The target is an Arm DNA-binding domain-containing protein from Allomuricauda, possibly a single domain of it: MQKNNRLTINLFTRKHRVQSENRIVYCRITIDGERTDFSINREIKANLWDINRKRGKGFSNYVVSLNKYLGLIYTGLYEAHNPYLLPNAIFCVSHFGAP

The starting binder was a nanobody, numbered here sequentially along its chain: EVQLVESGGGLVQPGGSLRLSCVGSGRNSVLYYMGWYRQAPGQEPEFLARINILLIAEYADSVKGRFTISRDLAKSTVYLQMDYLKPEDTAVYYCNARDLETGRDAWGQGTQVTVSS

The predicted pose of the binder on its target:
């Protein structure tokens, strides 16, 4: 397996269907020109989204938590893009051990 | 919390095909990877396939060429296409995913697949 594919990540927002004050944060990944969009299941007021920095503005508890989560998204995508030596899932005793 | 619900199991004759689906619900986080395991009675659980957020798949040797994993990121859904099924594929099939935010695994309730004449 070759890891020659360039990964591009773009965070952006889309208008909420029901609520016009909030926007839904989405992630676009592009590998070899193929695009996939997915919601990161977070919202932010439109005036608090920094389009250029692709993050929330300010220092409220919510915005700080959101920006930390955006960092986890980037880290997770870059880790998945490196050689994937994902550990085997650890079986939970409560899931498989229960009669 | 992420809840995983499998569907698509059932009874099939040897040589037949089944497609399993697993939908993540209650989603407040992105799923790092999604995958499938199986367990037959009296046996240890067996890893089958896993697909990460970049849609890169990994398979156990025992199912390569017969099983195909795929994922719809927008729907938080993972699929397992199972072809050329054999009686030894009879098991409960479990969906698994890792929550990116917490780093914890979630498991579905399992769906029975029975391959018999």
């Amino acid at each position: 397996m070759q890891k020659n594919n360039r990964l591009t990540i773009n965070l952006f927002t889309r208008k909420h269907r029901v609520q016009s004050e909030n926007r839904i944060v989405y992630c676009r990944i592009t590998i070899d020109g193929e695009r996939t969009d997915f919601s990161i299941n977070r919202e932010i007021k439109a005036n608090l989204w920094d389009i250029n920095r692709k993050r929330g503005k300010g220092f409220s508890n919510y915005v700080v938590s959101l920006n930390k989560y955006l960092g986890l998204i980037y880290t997770g995508l870059y880790e998945a893009h490196n050689p994937y030596l994902l550990p085997n899932a650890i079986f939970c005793v409560s899931h498989f051990g229960a009669p | 919390e992420v809840q995983l619900v499998e569907s698509g199991g059932g009874l099939v004759q040897p040589g037949g095909s089944l497609r399993l689906s697993c939908v993540g619900s209650g989603r407040n986080s992105v799923l790092y990877y999604m995958g499938w395991y199986r367990q037959a009675p009296g046996q240890e659980p067996e890893f089958l396939a896993r697909i990460n957020i970049l849609l890169i798949a990994e398979y156990a040797d025992s199912v390569k060429g017969r099983f195909t994993i795929s994922r719809d990121l927008a729907k938080s859904t993972v699929y397992l296409q199972m072809d050329y099924l054999k009686p030894e594929d009879t098991a409960v099939y479990y969906c698994n995913a890792r929550d990116l935010e917490t780093g914890r695994d979630a498991w579905g309730q399992g769906t029975q697949v029975t391959v018999s004449s």

The target site combined a largely hydrophobic helical face (Tyr69, Ile73, Gly76, Leu77, Ala80, His81), neighbouring strand residues (Ile29, Thr36, Phe38), a polar edge (Asn41, Arg42) and a patch around Phe96. At the start, the binder's CDR1 ran along the polar edge, CDR2 lay against helix and strands, and CDR3 reached Tyr69, Ile73 and Arg42. Every structure and outcome below was computed, and none was measured.

## Step 1: Ile53 to Leu, Asp105 to Asn

Binder Ile53 lay against target Phe38 and Leu77; Asp105 had no lasting contact. Carrying these swaps, the binder formed a predicted interaction that roughly matched that of the running best, the starting design, which stayed. Leu53 touched only Leu77, and Asn105 stayed clear. Exchanging similar hydrophobic side chains apparently changed little.

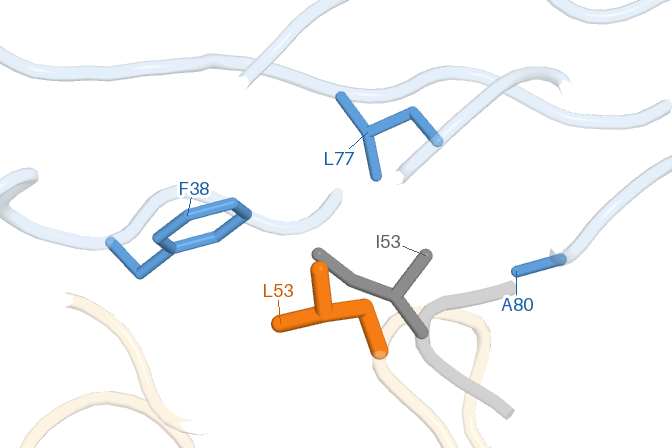
Ile53 to Leu near Phe38, Leu77 and Ala80, with the old side chain gray, the new one orange and target residues blue. Throughout, dashed lines are the polar contacts of just the one model drawn; the description keeps to bonds found in a majority of the models.

## Step 2: Gly26 to Ser, Ile53 to Leu

Gly26 had no lasting contact, and Ile53 touched target Phe38 and Leu77. Of the two designs, the better predicted binder was the variant, which became the running best. Leu53 kept both contacts, and Ser26 made a backbone hydrogen bond to target Asn41. Given step 1, serine was the likelier contributor, though it was not tested alone.

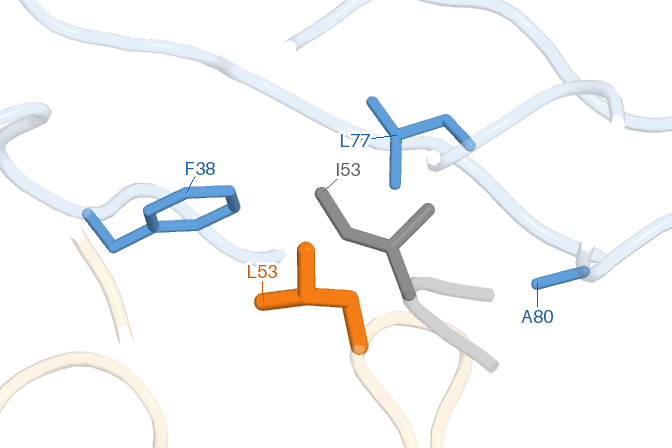
Ile53 to Leu beside target Phe38, Leu77 and Ala80.

## Step 3: Leu31 to Pro, Tyr32 to Phe

Leu31 made no lasting contact; Tyr32 rested on target Gly76 and Ala80. The swaps produced much tighter predicted binding than the running best and were carried forward. The binder shifted, and Phe32 added target Leu77. Binder Asp99 now hydrogen-bonded to target Tyr69 and Glu101 reached Leu72, while Leu54 left Leu7 and Ile31. Losing the hydroxyl may have suited the nonpolar helix face, and Pro31, still without contacts, may have stiffened CDR1.

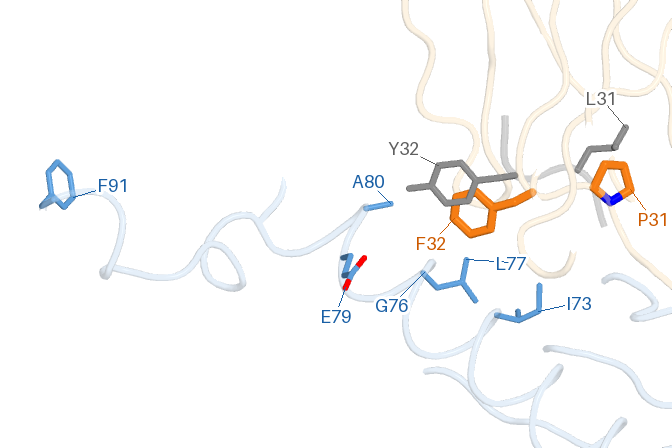
Tyr32 to Phe and Leu31 to Pro near target Gly76, Leu77 and Ala80.

## Step 4: Leu53 to Asn, Ile56 to Thr

Leu53 sat on target Phe38, and Ile56 grazed Ala80. With these swaps in place, the binder was predicted to underperform the running best by far. It could not be placed reliably, plausibly because polar side chains suited this hydrophobic surface poorly.

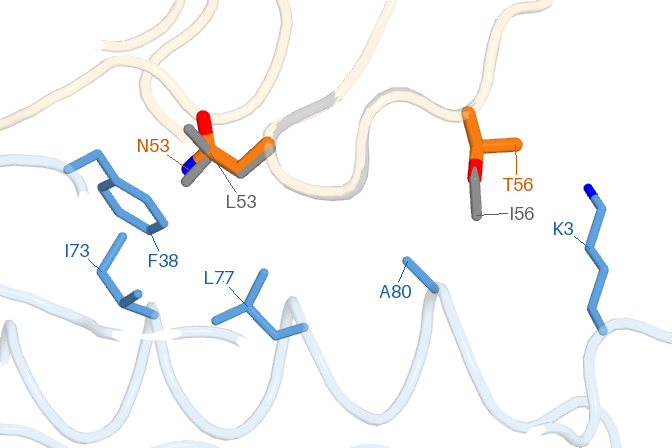
Leu53 to Asn and Ile56 to Thr, laid onto the earlier pose near target Phe38, Leu77 and Ala80.

## Step 5: Asn52 to Asp, Leu53 to Ile

Asn52 brushed target Ala80, and Leu53 touched Phe38. The variant was a far worse predicted binder than the running best, and its position was uncertain. Since Ile53 had served in the starting design, suspicion fell on the new charge beside a nonpolar surface.

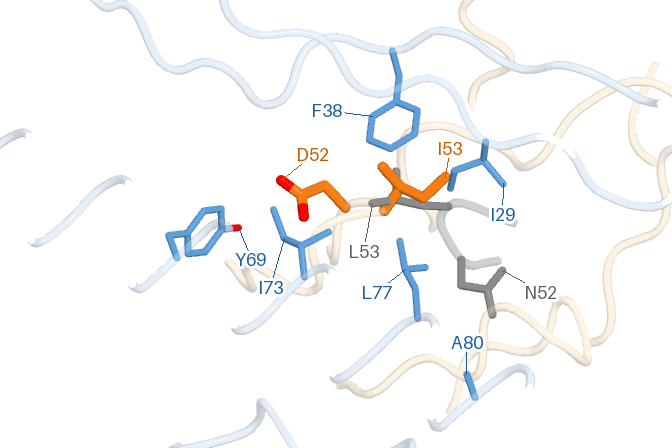
Leu53 to Ile and Asn52 to Asp near target Phe38, Leu77 and Ala80.

## Step 6: Ile56 to Met, Asn96 to Ser

Ile56 only grazed target Ala80; binder Asn96 had no lasting partner. Predicted binding was enhanced, and the variant became the running best. Met56 settled against Ala80, while Ser96 stayed clear. Methionine's longer reach may have helped, though the swaps were not separated.

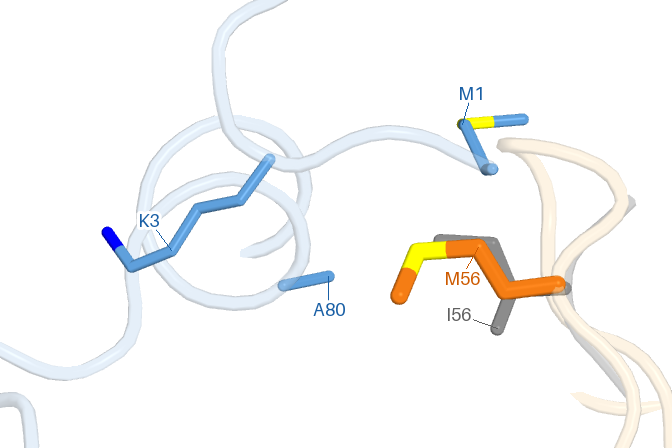
Ile56 to Met near target Met1, Lys3 and Ala80.

## Step 7: Val30 to Trp, Leu54 to Ser

Val30 touched target Phe38 and Ile40, its backbone bonding to Tyr69; Leu54 nestled among Ile29, Leu77, Ala80 and His81. The modelled interaction was far weaker than that of the running best, with no dependable pose. Serine probably left the pocket underfilled, and tryptophan may have crowded valine's place.

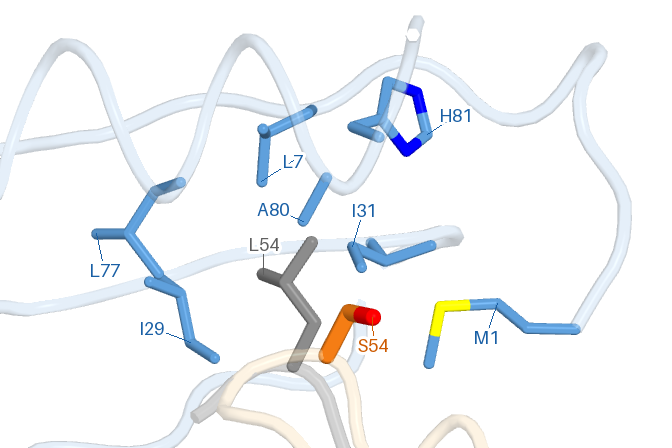
Leu54 to Ser, laid onto the earlier pose among target Ile29, Leu77, Ala80 and His81.

## Step 8: Arg98 to His, Asp99 to Trp

Arg98 skimmed target His95, Phe96 and Gly97; Asp99 lay against Tyr69 and hydrogen-bonded to it. Of the two designs, the better predicted binder was the running best, by far. Neither new residue held a contact, the binder shifted, and its Leu100 left target Ile73. Losing the Tyr69 bond may have loosened CDR3.

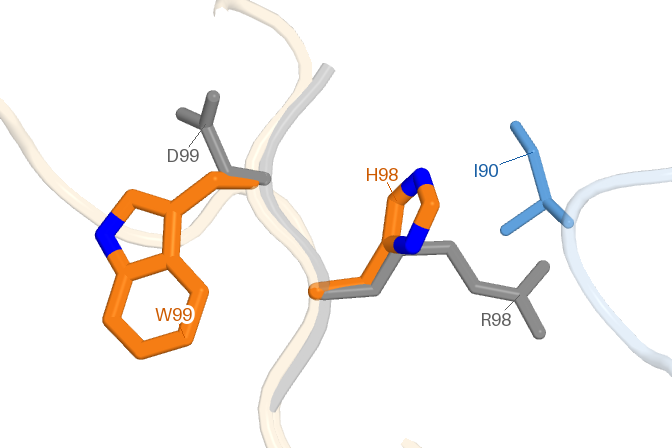
Arg98 to His and Asp99 to Trp near target Ile90, with the old binder laid onto the new pose.

## Step 9: Leu55 to Tyr, Asp99 to Glu

Leu55 had no lasting contact, and Asp99 bonded to target Tyr69. The swaps produced much looser predicted binding than the running best. Tyr55 gained a hydrogen bond to target Thr36, but Glu99 missed Tyr69 and Leu100 again left Ile73. Glutamate kept the charge, suggesting that side-chain length mattered here.

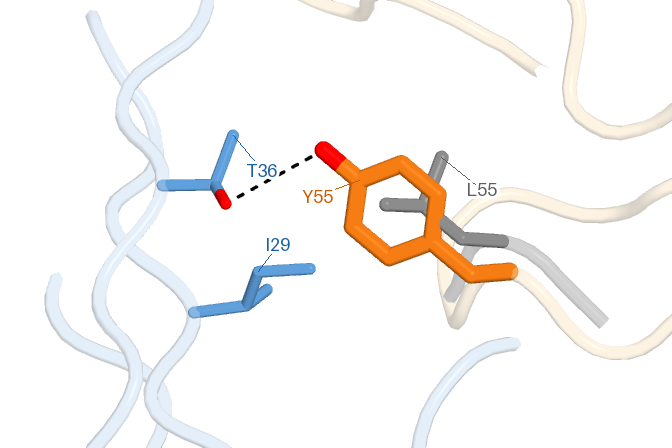
Leu55 to Tyr beside target Ile29 and Thr36.

## Step 10: Leu53 to Phe, Asp99 to Met

Leu53 touched target Phe38 and Leu77; Asp99 bonded to Tyr69. With these swaps, the binder was predicted to fall far short of the running best. No reliable pose emerged. Methionine lacked the carboxylate, and phenylalanine may have been too bulky.

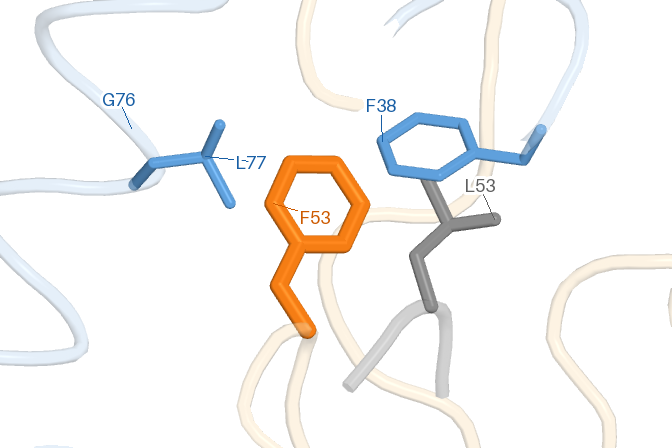
Leu53 to Phe near target Phe38, Gly76 and Leu77.

## Step 11: Asn28 to Leu, Asp99 to Lys

The Asn28 backbone bonded to target Arg42, and Asp99 to Tyr69. The variant was a far worse predicted binder than the running best and could not be placed with confidence. A positive charge and a hydrophobic side chain probably both suited the Arg42 edge poorly.

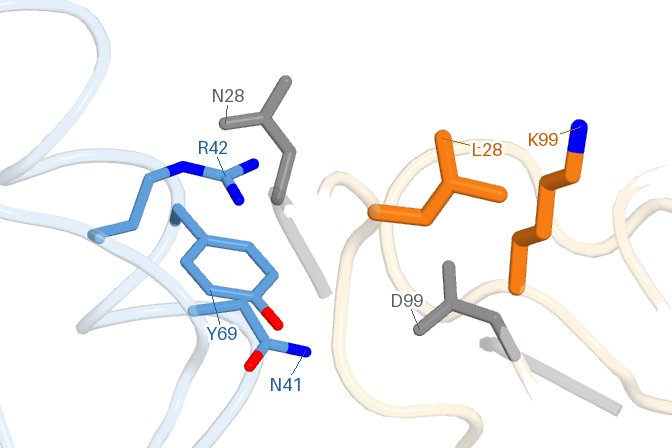
Asn28 to Leu and Asp99 to Lys near target Asn41, Arg42 and Tyr69.

## Step 12: Tyr33 to Arg, Arg98 to Asn

Tyr33 rested on target Phe96, and Arg98 skimmed His95 through Gly97. Predicted binding was diminished relative to the running best. Arg33 touched target Ala98 instead, Asn98 made no lasting contact, and Asp99 lost its packing against Tyr69. Giving up an aromatic pairing was a plausible cost.

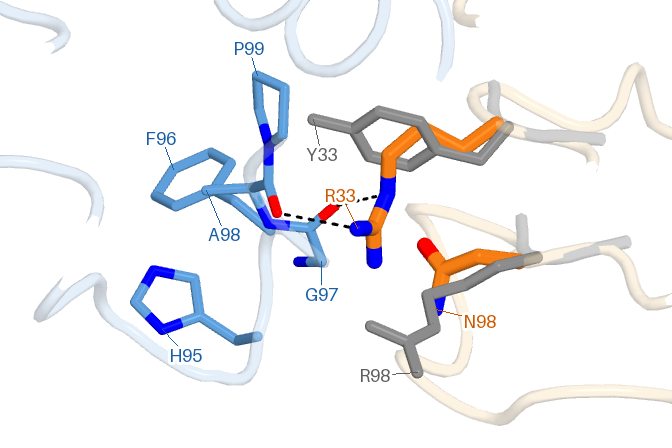
Tyr33 to Arg and Arg98 to Asn near target His95, Phe96 and Ala98.

## Step 13: Val30 to Tyr, Arg50 to Ile

Val30 touched target Phe38 and Ile40, with a backbone bond to Tyr69; Arg50 had no lasting contact. The modelled interaction was far weaker than that of the running best. Ile50 gained target Phe96, but Tyr30 lost Ile40 while keeping the rest, and binder Phe32 left Ala80. The larger ring may have unseated CDR1.

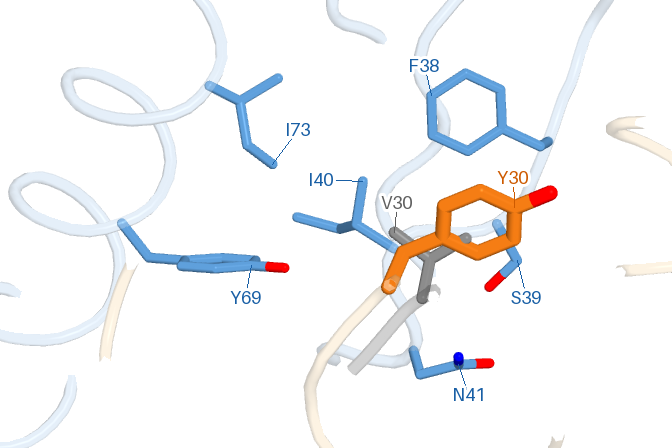
Val30 to Tyr near target Phe38, Ile40 and Tyr69.

## Step 14: Leu54 to Phe, Leu55 to Pro

Leu54 filled the pocket of target Ile29, Leu77, Ala80 and His81; Leu55 had no lasting partner. Of the two designs, the running best was by far the better predicted binder. The variant's placement was uncertain. Phenylalanine may have overfilled the pocket, or proline distorted CDR2.

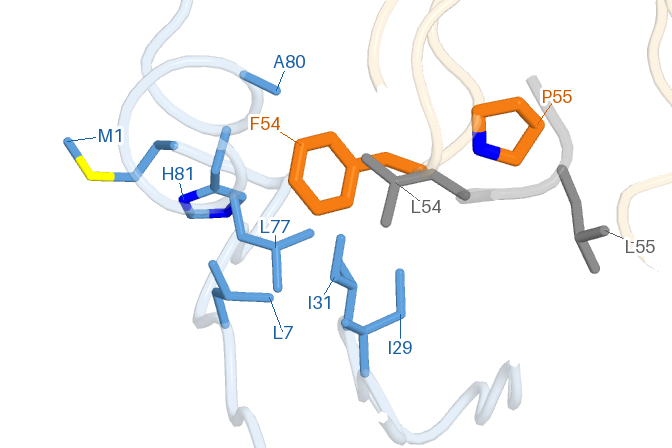
Leu54 to Phe and Leu55 to Pro near target Ile29, Leu77, Ala80 and His81.

## Step 15: Tyr33 to His, Leu53 to Ile

Tyr33 touched target Phe96, and Leu53 touched Phe38 and Leu77. The swaps produced much looser predicted binding than the running best. The binder shifted: His33 met target Phe91, Ile53 kept only Phe38, and Asp99 lost its bond to Tyr69. Tyrosine may have helped hold the earlier orientation.

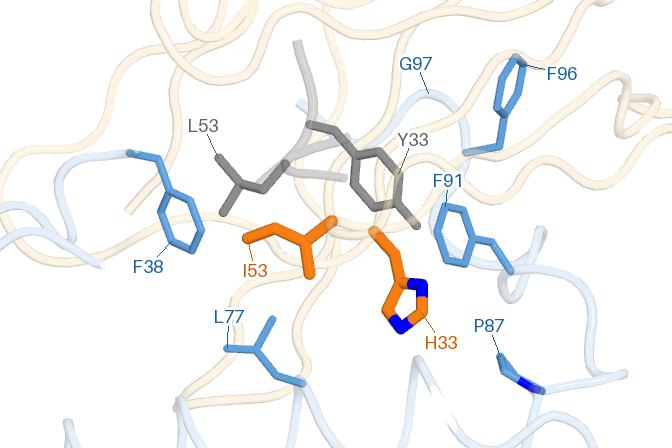
Leu53 to Ile and Tyr33 to His near target Phe38, Leu77, Phe91 and Phe96.

## Step 16: Ser29 to Trp, Arg50 to Leu

The Ser29 backbone bonded to target Asn41; Arg50 had no lasting contact. With these swaps, the binder was predicted to underperform the running best badly, and no pose was dependable. Tryptophan may have obstructed the close approach of the backbone.

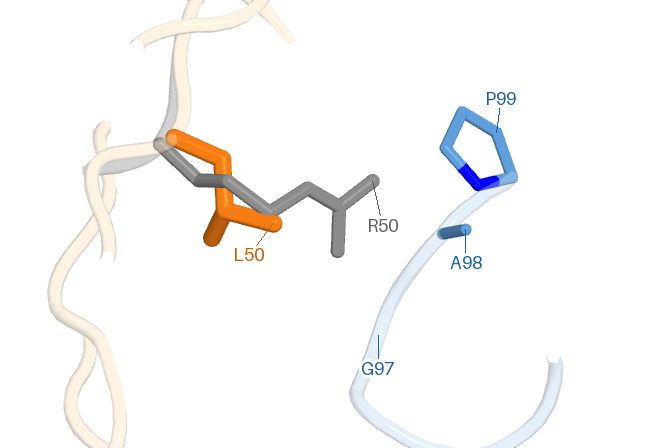
Arg50 to Leu, laid onto the earlier pose near target Gly97, Ala98 and Pro99.

## Step 17: Ser26 to Gly, Met56 to Ile

Ser26 brushed target Asn41, and Met56 rested on Ala80. This double reversion was a far worse predicted binder than the running best. The binder shifted, and Ile56 only grazed Ala80. Gly26 bonded to Asn41, but binder residues 28 to 30 lost their backbone bonds, and Arg27 approached the like-charged target Arg42. Glycine may have left CDR1 too flexible.

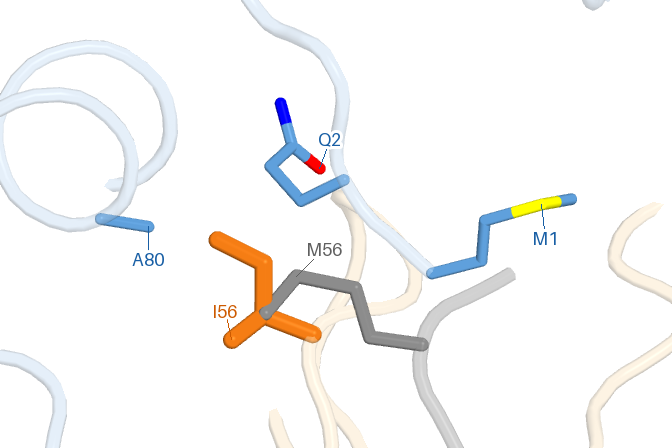
Met56 to Ile near target Met1, Gln2 and Ala80.

## Step 18: Ser29 to Leu, Tyr33 to Ile

Ser29 bonded through its backbone to target Asn41; Tyr33 touched Phe96. Predicted binding was greatly diminished against the running best, and no trustworthy placement emerged. Added bulk at 29 or the missing ring at 33 could explain it.

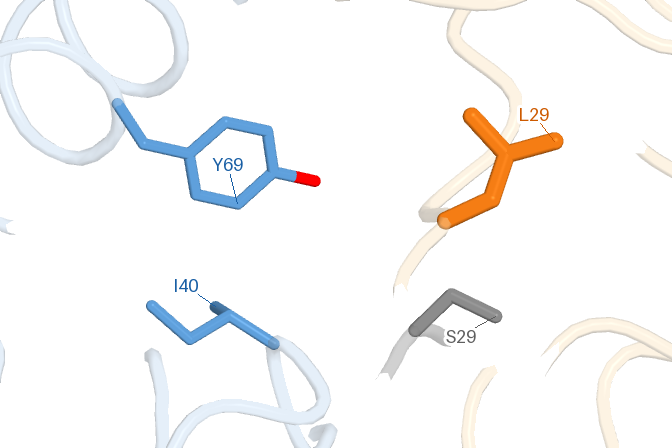
Ser29 to Leu near target Ile40 and Tyr69.

## Step 19: Ser29 to Leu, Leu54 to Gln

Ser29 bonded to target Asn41, and Leu54 occupied the pocket by Ile29 and Leu77. The modelled interaction was far weaker than that of the running best, and the pose was unresolved. Glutamine probably suited the hydrophobic pocket poorly, though Leu29 was again a suspect.

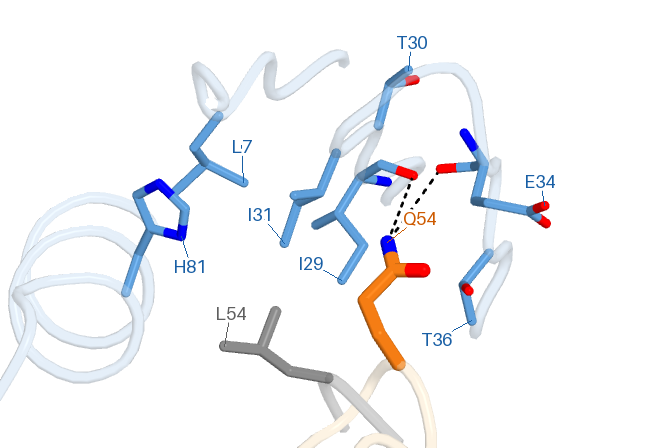
Leu54 to Gln near target Leu7, Ile29, Ile31 and His81.

## What the target wants

The best design overall came from step 6, carrying Ser26, Pro31, Phe32, Leu53, Met56 and Ser96. It was predicted to bind far better than the start, with a confidently modelled interface: EVQLVESGGGLVQPGGSLRLSCVGSSRNSVPFYMGWYRQAPGQEPEFLARINLLLMAEYADSVKGRFTISRDLAKSTVYLQMDYLKPEDTAVYYCSARDLETGRDAWGQGTQVTVSS

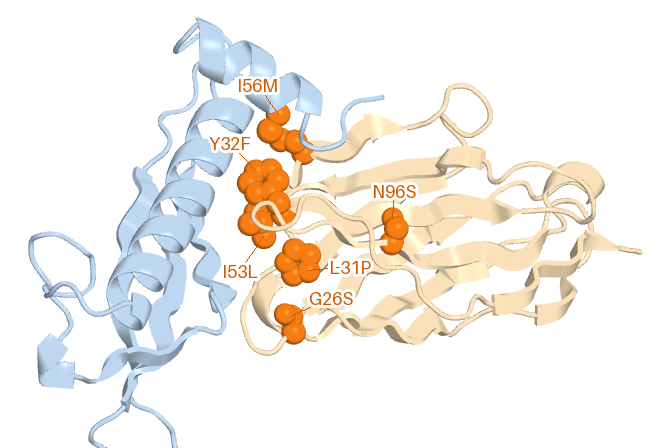
The final complex, target pale blue and binder pale orange, with side chains that differ from the start as orange spheres.

Because swaps came in pairs, the preferences at single positions remain inferences. Over the target's hydrophobic face, the predictions favor well-sized nonpolar side chains: binder Phe32 on Gly76, Leu77 and Ala80, Leu53 on Phe38 and Leu77, Leu54 in the pocket by Ile29 and His81, and Met56 on Ala80. Binder Tyr33 on target Phe96, Leu100 on Ile73 and framework Leu73 on Thr36 and Phe38 extended that surface.

At the polar edge, they favor Ser26, Asn28 and small residues at 29 and 30, with the backbone of binder residues 28 to 30 bonding to target Arg42, Asn41 and Tyr69. They also favor short, acidic Asp99 at Tyr69, beside Glu101 in its salt bridge with Arg42.

The predictions argue against bulk at binder positions 29 and 30, polar or aromatic residues at 53 and 54, and replacing Tyr33 or Asp99. New contacts at target Thr36 or Phe96 did not make up for disturbing these anchors.